# Shaping a nanobody against a Marinomonas HPt domain

The starting design is a 126-residue nanobody that sits against helices and a short loop of its target, a histidine-containing phosphotransfer (HPt) domain-containing protein from Marinomonas. None of these binders has been made or tested, so all structures and outcomes are predictions.

Target sequence: MQDFDIVDYGNRLGNNKMLMTLVAKEFLTEGAGLVEQIMAQAAADDWNAVARTAHRIKGASAEVSGLAMSATAQQLEVVLEKQDIDAAKQVLEQLQKDYVALASALSNSAF

Starting design: QVQLVESGGGLVQAGDSLRLSCAASGRTFSTIAAGWFRQALGKEREFVAVIMWDSGRTYYTDSVKGRFTISRDNAKNTVYLQMNSLKPEDTAVYYCARQVNNSGGGDDPDEPYDYWGQGTQVTVSS

This is the structural model for those sequences.
Amino acid sequence: MQDFDIVDYGNRLGNNKMLMTLVAKEFLTEGAGLVEQIMAQAAADDWNAVARTAHRIKGASAEVSGLAMSATAQQLEVVLEKQDIDAAKQVLEQLQKDYVALASALSNSAF
Amino acid sequence: QVQLVESGGGLVQAGDSLRLSCAASGRTFSTIAAGWFRQALGKEREFVAVIMWDSGRTYYTDSVKGRFTISRDNAKNTVYLQMNSLKPEDTAVYYCARQVNNSGGGDDPDEPYDYWGQGTQVTVSS
């Protein structure tokens, strides 16, 4: 799964460079906060909150065509629905890696 | 040929609301995005709001978030900007624009909008 699909991103936003820059900038701020939040929720064993924040992360990452991160957030929802906490912890580690990769790709993109 | 005509501007006091309209006339076309821009005296034109036509997703510049709402009426081929809690800093000529092709506005890659209105003045007094 790609970290960032720039072709899909352009198609979603009409290849509107001003808008693509704006949406990416908003995600870099919001996404960092969501990742920090979900990790804190997991550390507090608040798995209902983790599931709600995973849903937000799935939507936010999809808006910037962060396909890997969105898929990982969806997987987190799935494993939590099954109450598989050990799997959820592993998926959370992957989610952090996916965020770092997506943030790097967005920051390095010339729209 | 397509023409975009803005209306609804005027002189209001701080805290008031205004609703701008942008009606498209002329030949039928597919819209990708519709937006509002503004230009205050002595400043560059700046982005205010945009709506992606098919998805309905909206985006705003930071200074108007929570106060302005862009919307569309497909049947009337009209785009609206509801401006609430107006501030003197919102004083500007407001322009609507439409993007109808996916190439980023033809020969100018930083100008994706194909059609522009002539503008409507909004003045917000303290």
């Amino acid at each position: 799964m790609q970290d960032f699909d720039i072709v899909d991103y352009g198609n979603r936003l009409g290849n509107n460079k001003m808008l693509m820059t704006l949406v990416a900038k908003e995600f870099l701020t919001e996404g960092a906060g969501l990742v920090e939040q979900i990790m804190a929720q997991a550390a507090a064993d608040d798995w209902n909150a983790v599931a709600r924040t995973a849903h937000r992360i799935k939507g936010a990452s999809a808006e910037v065509s962060g396909l890997a991160m969105s898929a990982t957030a969806q997987q987190l929802e799935v494993v939590l629905e099954k109450q598989d906490i050990d799997a959820a912890k592993q998926v959370l580690e992957q989610l952090q890696k996916d965020y770092v990769a997506l943030a790097s790709a967005l920051s390095n993109s010339a729209f | 040929q397509v023409q975009l005509v803005e209306s609804g501007g005027g002189l209001v006091q701080a805290g008031d609301s205004l609703r701008l309209s942008c009606a498209a006339s002329g030949r039928t076309f597919s819209t990708i995005a519709a937006g509002w821009f503004r230009q205050a005296l002595g400043k560059e034109r700046e982005f205010v709001a945009v709506i992606m036509w098919d998805s309905g997703r909206t985006y705003y510049t930071d200074s108007v978030k929570g106060r302005f709402t862009i919307s569309r009426d497909n049947a009337k081929n009209t785009v609206y900007l509801q401006m609430n809690s107006l501030k003197p800093e919102d004083t500007a000529v407001y322009y609507c624009a439409r993007q109808v092709n996916n190439s980023g506005g033809g020969d100018d890659p930083d100008e994706p909008y194909d059609y522009w209105g002539q503008g409507t003045q909004v003045t917000v007094s303290s």

Numbering is sequential along each chain and follows no antibody scheme. The binder's framework residue Phe47 rests on target Leu22. In its CDR2 binding loop, Val50 meets target Leu19, Met52 meets target Leu13, and Tyr59 covers target Leu22 and Val23.

Around this hydrophobic patch, binder Arg57 lies against target Glu63, and framework Lys65 forms a salt bridge with target Glu26. In CDR3, Asn102 contacts the target loop at Gly14 and Asn15, hydrogen bonding to the latter.

## Trial 1: Pro109Tyr/Tyr113His

Problem: What does Pro109Tyr/Tyr113His do in CDR3?

Solution: It scores far below the current lead, the starting design. Binder Pro109 has no steady partner, and Tyr113 only grazes target Asn16 and Met18. The variant cannot be placed reliably, and those sparse contacts do not explain so large a drop.

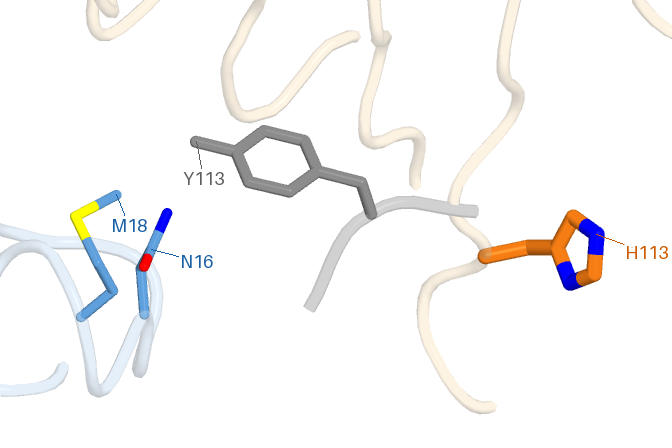
Tyr113His overlaid on the earlier pose, with the old side chain gray, the new one orange, and target Asn16 and Met18 blue. In every panel, a dashed line is a polar contact in that particular model; only those that persist from model to model count as bonds in the text.

## Trial 2: Arg57Pro

Problem: How does CDR2 respond when Arg57Pro removes a positive charge?

Solution: The variant scores about level with the current lead and is not kept. Proline loses arginine's contact with target Glu63. Elsewhere, the backbone of binder Gly105 gains a hydrogen bond to target Lys17, and binder Pro109 settles against target Met18, which may compensate.

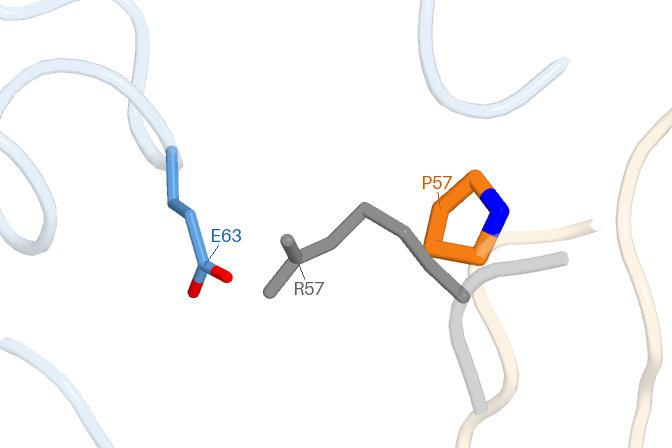
Arg57Pro with target Glu63.

## Trial 3: Pro112Thr/Tyr113Asp

Problem: What happens when Pro112Thr/Tyr113Asp trades two CDR3 rings for small polar side chains?

Solution: The pair scores far below the current lead. Both original residues brush target Asn16, and Tyr113 also skims target Met18. The variant has no dependable pose. The rings may help shape CDR3, though their effects cannot be separated here.

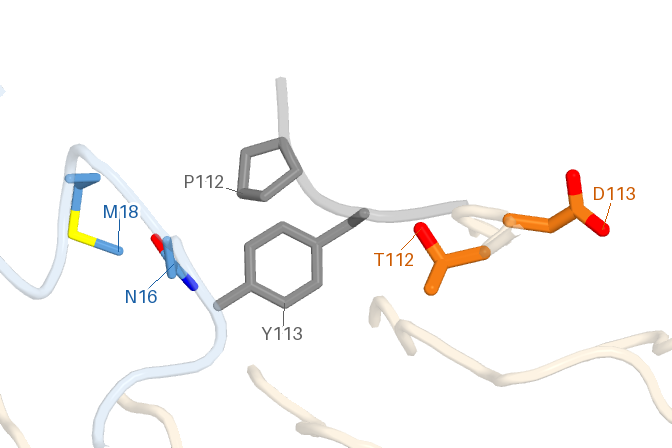
Pro112Thr/Tyr113Asp overlaid on the earlier pose, with target Asn16 and Met18.

## Trial 4: Pro112Tyr

Problem: Does an aromatic replacement in CDR3, Pro112Tyr, make a difference?

Solution: The result is roughly a tie, and the current lead stays. Where proline only grazes target Asn16, the larger tyrosine lies against both Asn16 and Lys17. Binder Tyr59 also gains a hydrogen bond to target Glu63. The contacts do not show why these additions bring no advantage.

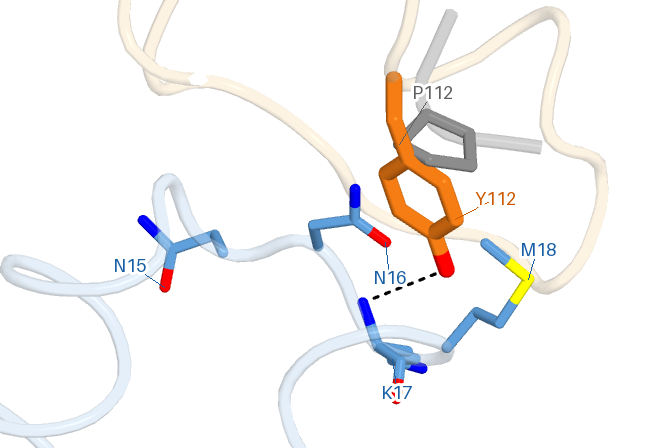
Pro112Tyr with target Asn15, Asn16, Lys17 and Met18.

## Trial 5: Tyr59Phe

Problem: What follows when Tyr59Phe removes a hydroxyl group from CDR2?

Solution: This design scores below the current lead. Tyrosine covers target Leu22 and Val23, and although phenylalanine keeps the ring, the variant's placement becomes uncertain. The hydroxyl therefore seems to matter, perhaps because a polar tip suits a hydrophobic patch bordered by glutamates.

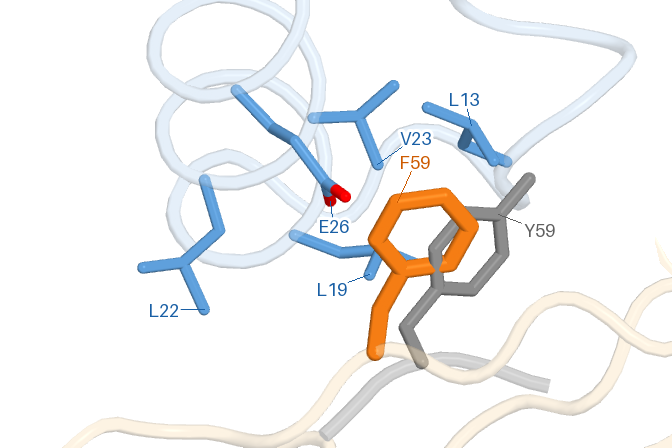
Tyr59Phe with target Leu13, Leu19, Leu22, Val23 and Glu26.

## Trial 6: Pro109Tyr

Problem: How does the CDR3 replacement Pro109Tyr fare alone?

Solution: It scores below the current lead. Tyrosine reaches target Lys17, whereas proline has no lasting contact, so the contacts alone do not explain the decline. The drop is smaller than in trial 1, suggesting that Tyr113His adds to the damage there.

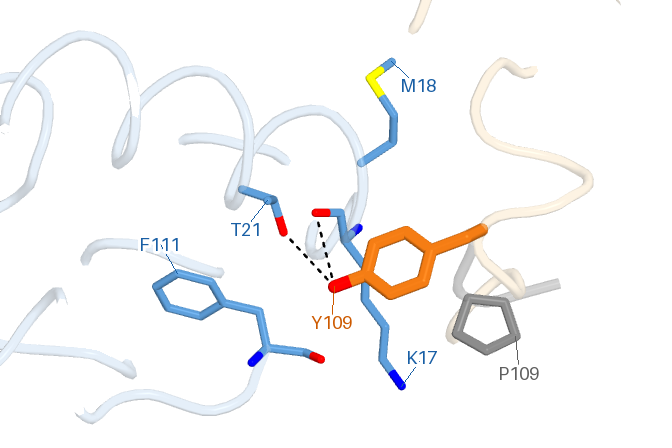
Pro109Tyr with target Lys17, Met18, Thr21 and Phe111, the old binder overlaid on the new pose.

## Trial 7: Asn102Lys

Problem: What does a positive charge from Asn102Lys do in CDR3?

Solution: The variant scores about even with the current lead and is set aside. Asparagine's contacts with target Gly14 and Asn15 disappear, hydrogen bond included, and lysine finds no stable partner. Those interactions appear dispensable.

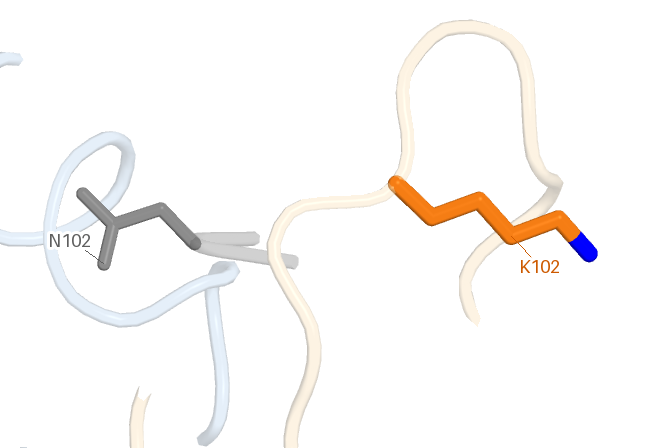
Asn102Lys with the old binder overlaid on the new pose and no target residue near enough to draw.

## Trial 8: Arg57Tyr/Tyr113His

Problem: What comes of changing CDR2 and CDR3 together with Arg57Tyr/Tyr113His?

Solution: Together they score far below the current lead. Beforehand, binder Arg57 meets target Glu63 and Tyr113 lightly touches target Asn16 and Met18; afterward, no trustworthy arrangement emerges. Tyr113His is a suspect because it also appears in trial 1, but neither trial isolates it.

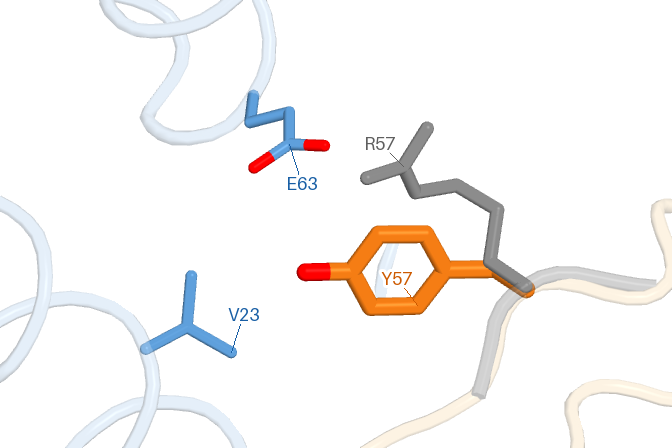
Arg57Tyr overlaid on the earlier pose, with target Val23 and Glu63.

## Trial 9: Met52Leu/Tyr59Pro

Problem: How does the CDR2 pair Met52Leu/Tyr59Pro compare?

Solution: It scores below the current lead. The original side chains cover target Leu13, Leu22 and Val23, while the variant cannot be positioned with confidence. Proline removes an aromatic ring and restricts the backbone, a plausible cost, although the pairing leaves each replacement's share unknown.

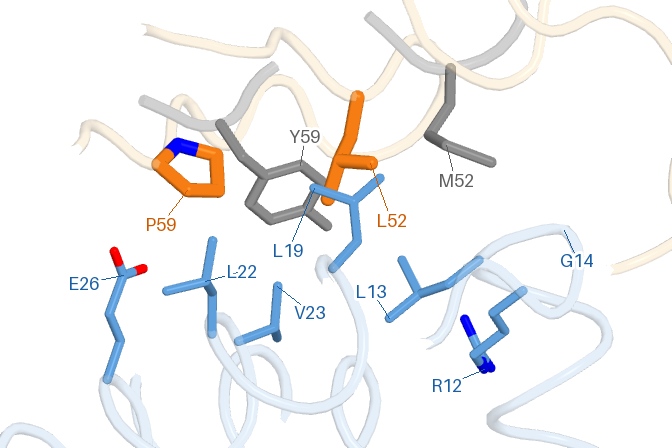
Met52Leu/Tyr59Pro with target residues including Leu13, Leu19, Leu22 and Val23.

## Trial 10: Val50Met/Tyr59Leu

Problem: What if Val50Met/Tyr59Leu gives CDR2 different hydrophobic side chains?

Solution: The design scores far below the current lead. Binder Val50 on target Leu19 and Tyr59 on target Leu22 and Val23 give way to an uncertain pose. Both new residues are nonpolar, so hydrophobic character alone seems insufficient for this patch, and shape probably counts too.

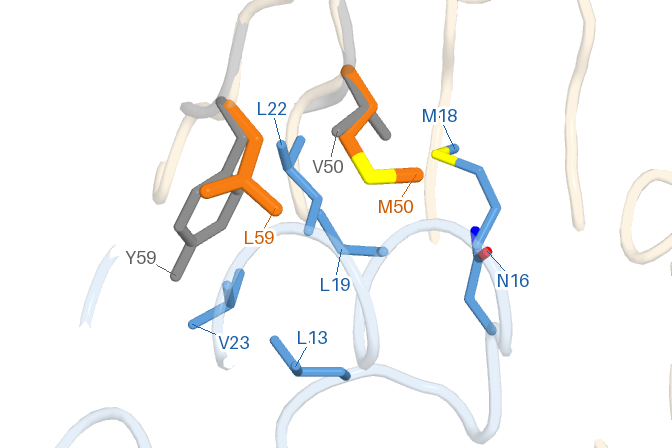
Val50Met/Tyr59Leu overlaid on the earlier pose, with target residues including Met18, Leu19, Leu22 and Val23.

## Trial 11: Gln99Ser

Problem: What is the effect of shortening a CDR3 side chain with Gln99Ser?

Solution: Serine scores below the current lead. Glutamine makes only glancing contact with target Gly14 and Asn16, yet the variant has no reliable placement. Serine may be too small to fill the space beside the target loop.

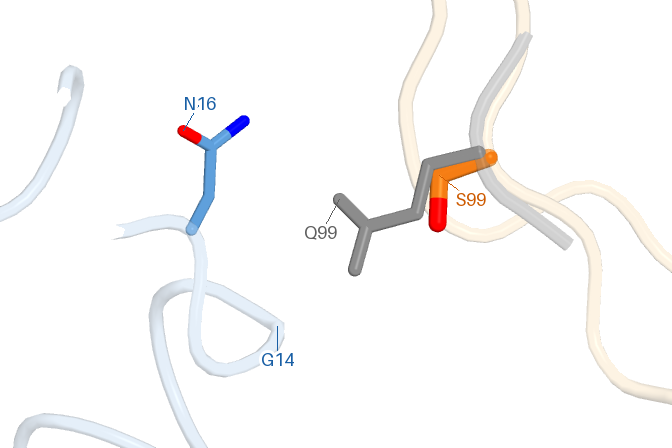
Gln99Ser overlaid on the earlier pose, with target Gly14 and Asn16.

## Trial 12: Asn102Tyr/Pro112Gly

Problem: How does CDR3 take the added bulk and flexibility of Asn102Tyr/Pro112Gly?

Solution: The pair scores about level with the current lead and is not adopted. Binder Tyr102 keeps contact with target Gly14 but loses Asn15, and Gly112 gives up proline's faint touch on target Asn16. Again, the hydrogen bond to target Asn15 looks optional.

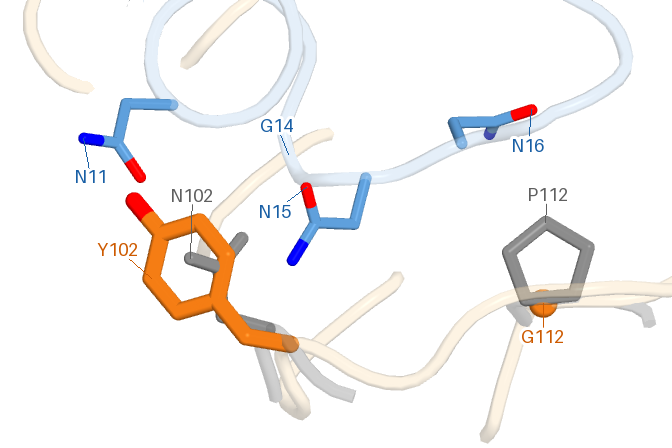
Asn102Tyr/Pro112Gly with target Asn11, Gly14, Asn15 and Asn16.

## Trial 13: Asp110Phe

Problem: What happens when Asp110Phe swaps a CDR3 acid for an aromatic ring?

Solution: It scores about the same as the current lead, which stays. Neither side chain engages the target steadily, which may explain why such different chemistry is tolerated. Neighboring binder Pro109 gains contact with target Met18, without evident benefit.

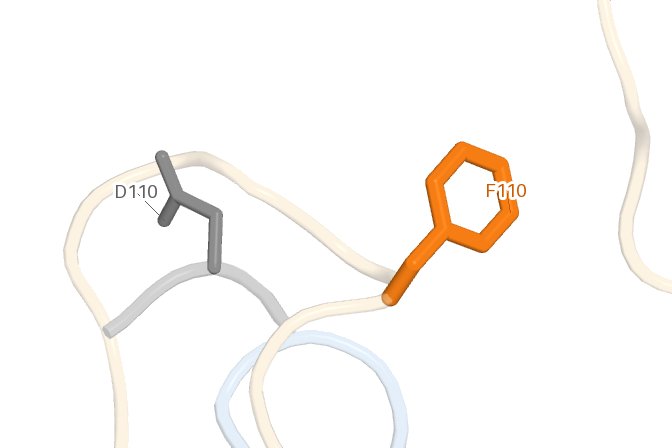
Asp110Phe with the old binder overlaid on the new pose and no target residue within drawing range.

## Trial 14: Met52Leu

Problem: How does the CDR2 replacement Met52Leu fare by itself?

Solution: It scores above the starting design and becomes the current lead. Leucine keeps methionine's contact with target Leu13 and adds target Leu19, suggesting that a branched side chain fits this hydrophobic surface more snugly.

CDR3 contacts shift too. Binder Gln99 gains a hydrogen bond to the backbone of target Leu13, while Asn102 loses its packing against target Gly14 and its hydrogen bond to target Asn15. The result also points to Tyr59Pro as the likely liability in trial 9.

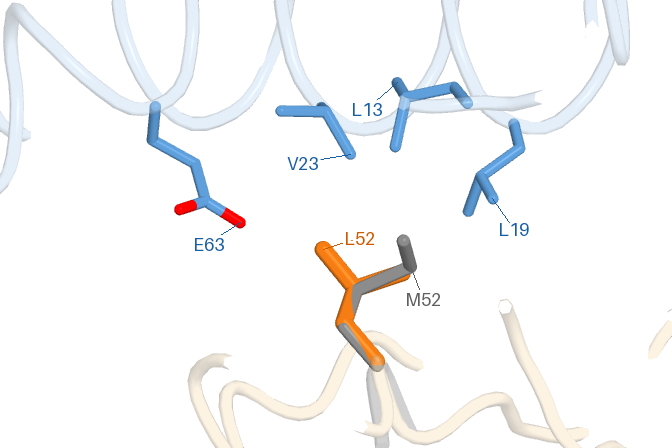
Met52Leu with target Leu13, Leu19, Val23 and Glu63, the old binder overlaid on the new pose.

## Trial 15: Tyr113His

Problem: With binder Leu52 in place, what does Tyr113His do in CDR3?

Solution: Histidine scores below the current lead. Tyrosine's light touch on target Asn16 and Met18 vanishes, and binder Gln99 loses its hydrogen bonds to target Asn16 and the Leu13 backbone. Binder Pro112 moves from target Asn16 to Gly14, while framework Phe37 picks up target Met18. These scattered changes suggest that Tyr113 helps position the loop.

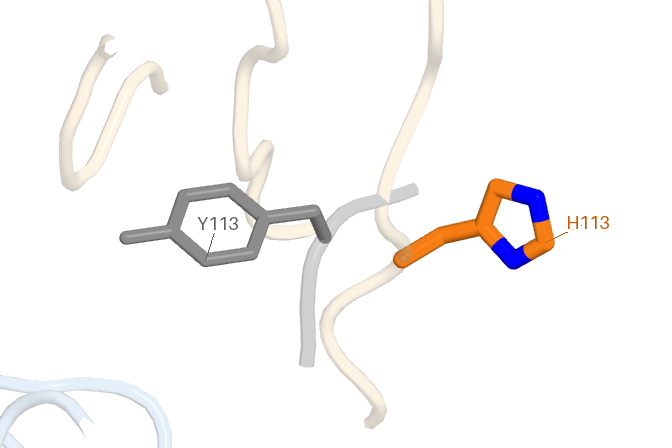
Tyr113His with the old binder overlaid on the new pose and no target residue close enough to show.

## Trial 16: Gln99Leu/Pro112Gly

Problem: What does the CDR3 pair Gln99Leu/Pro112Gly bring?

Solution: It scores above the current lead and is carried forward alongside Met52Leu. Leucine cannot make glutamine's side-chain hydrogen bonds to target Leu13 and Asn16, but it still rests against Asn16. Binder Gly112 only brushes that residue, where proline sat against it.

Meanwhile, the backbone of binder Glu111 gains a hydrogen bond to target Asn16, and framework Phe37 meets target Met18. Perhaps leucine fills space that serine could not, while glycine lets the backbone adjust. Neither replacement is tried alone, so the credit belongs to the pair.

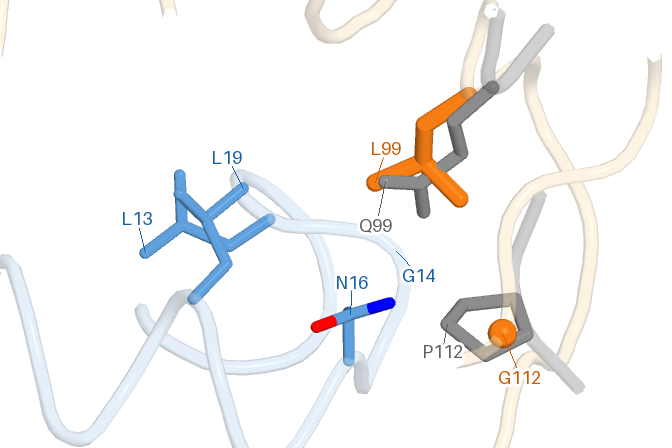
Gln99Leu/Pro112Gly with target Leu13, Gly14, Asn16 and Leu19.

## Trial 17: Tyr59Asp

Problem: How does a negative charge from Tyr59Asp affect CDR2?

Solution: The variant scores far below the current lead. Tyrosine now spans target Leu22, Val23 and Glu26, and with aspartate no convincing pose remains. A short acid would probably cover the nonpolar residues poorly and could repel the glutamate.

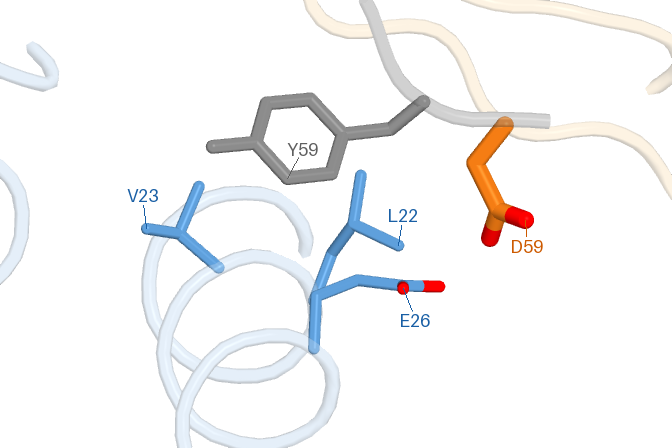
Tyr59Asp with target Leu22, Val23 and Glu26.

## Trial 18: Tyr59Gln/Ser103Arg

Problem: What results from Tyr59Gln/Ser103Arg, spanning CDR2 and CDR3?

Solution: This combination scores far below the current lead. Glutamine still reaches target Leu22 and Glu26 but misses Val23, and arginine loses serine's slight contact with target Gly14. Binder Arg57 gains a salt bridge to target Glu63, but binder Lys65 loses its bridge to target Glu26, and binder Glu111 its backbone hydrogen bond to target Asn16. Losing the tyrosine is a plausible cause, though Ser103Arg may contribute.

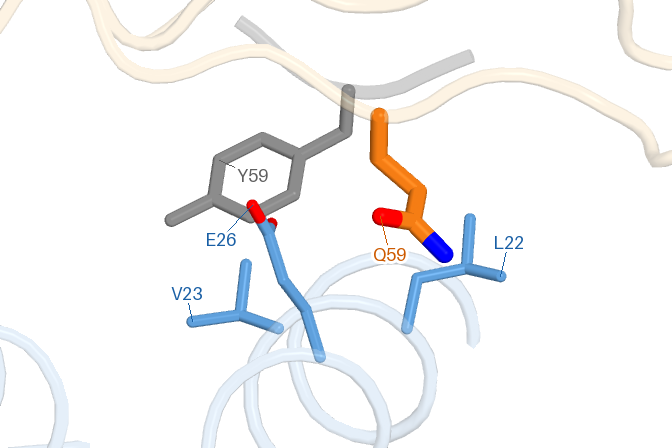
Tyr59Gln with target Leu22, Val23 and Glu26.

## The resulting design

The best design is the one from trial 16, carrying Met52Leu/Gln99Leu/Pro112Gly. It scores far above the start, and its interface is predicted with moderate confidence.

Final sequence: QVQLVESGGGLVQAGDSLRLSCAASGRTFSTIAAGWFRQALGKEREFVAVILWDSGRTYYTDSVKGRFTISRDNAKNTVYLQMNSLKPEDTAVYYCARLVNNSGGGDDPDEGYDYWGQGTQVTVSS

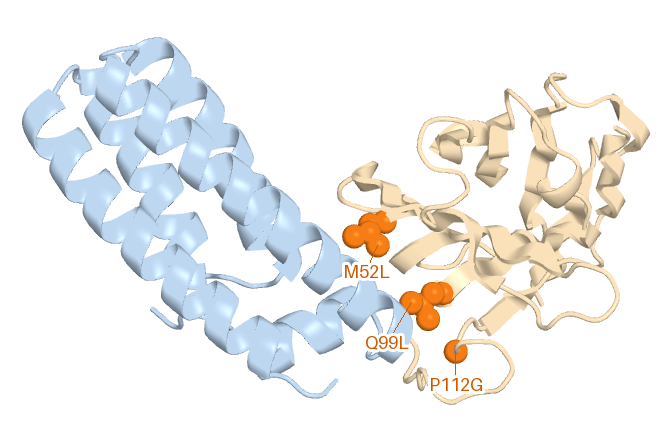
The final complex, with the target pale blue, the binder pale orange, and side chains that differ from the start as orange spheres.

## What this target wants from a binder

The predictions favor closely fitted hydrophobic cover for the target's helices. Binder Ile32 meets target Leu13, while Phe37, Phe47 and Val50 cover target Met18, Leu19 and Leu22, respectively. At binder position 52, branched leucine is preferred to methionine and spans target Leu13 and Leu19. At position 59, tyrosine is favored: every variant that replaces it scores lower, even with phenylalanine.

Polar contacts line the edge. Binder Ser55 hydrogen bonds to target Glu63, and Arg57 and Lys65 form salt bridges with target Glu30 and Glu26. Along the target loop, the predictions favor binder Leu99 together with Gly112, with the backbones of binder Gly104 and Glu111 hydrogen bonding to target Gly14 and Asn16.

Binder positions 102 and 110 appear tolerant of the replacements tried. The predictions argue against serine at 99, tyrosine at 109, and giving up either Tyr59 or Tyr113, even though the latter makes little direct contact with the target.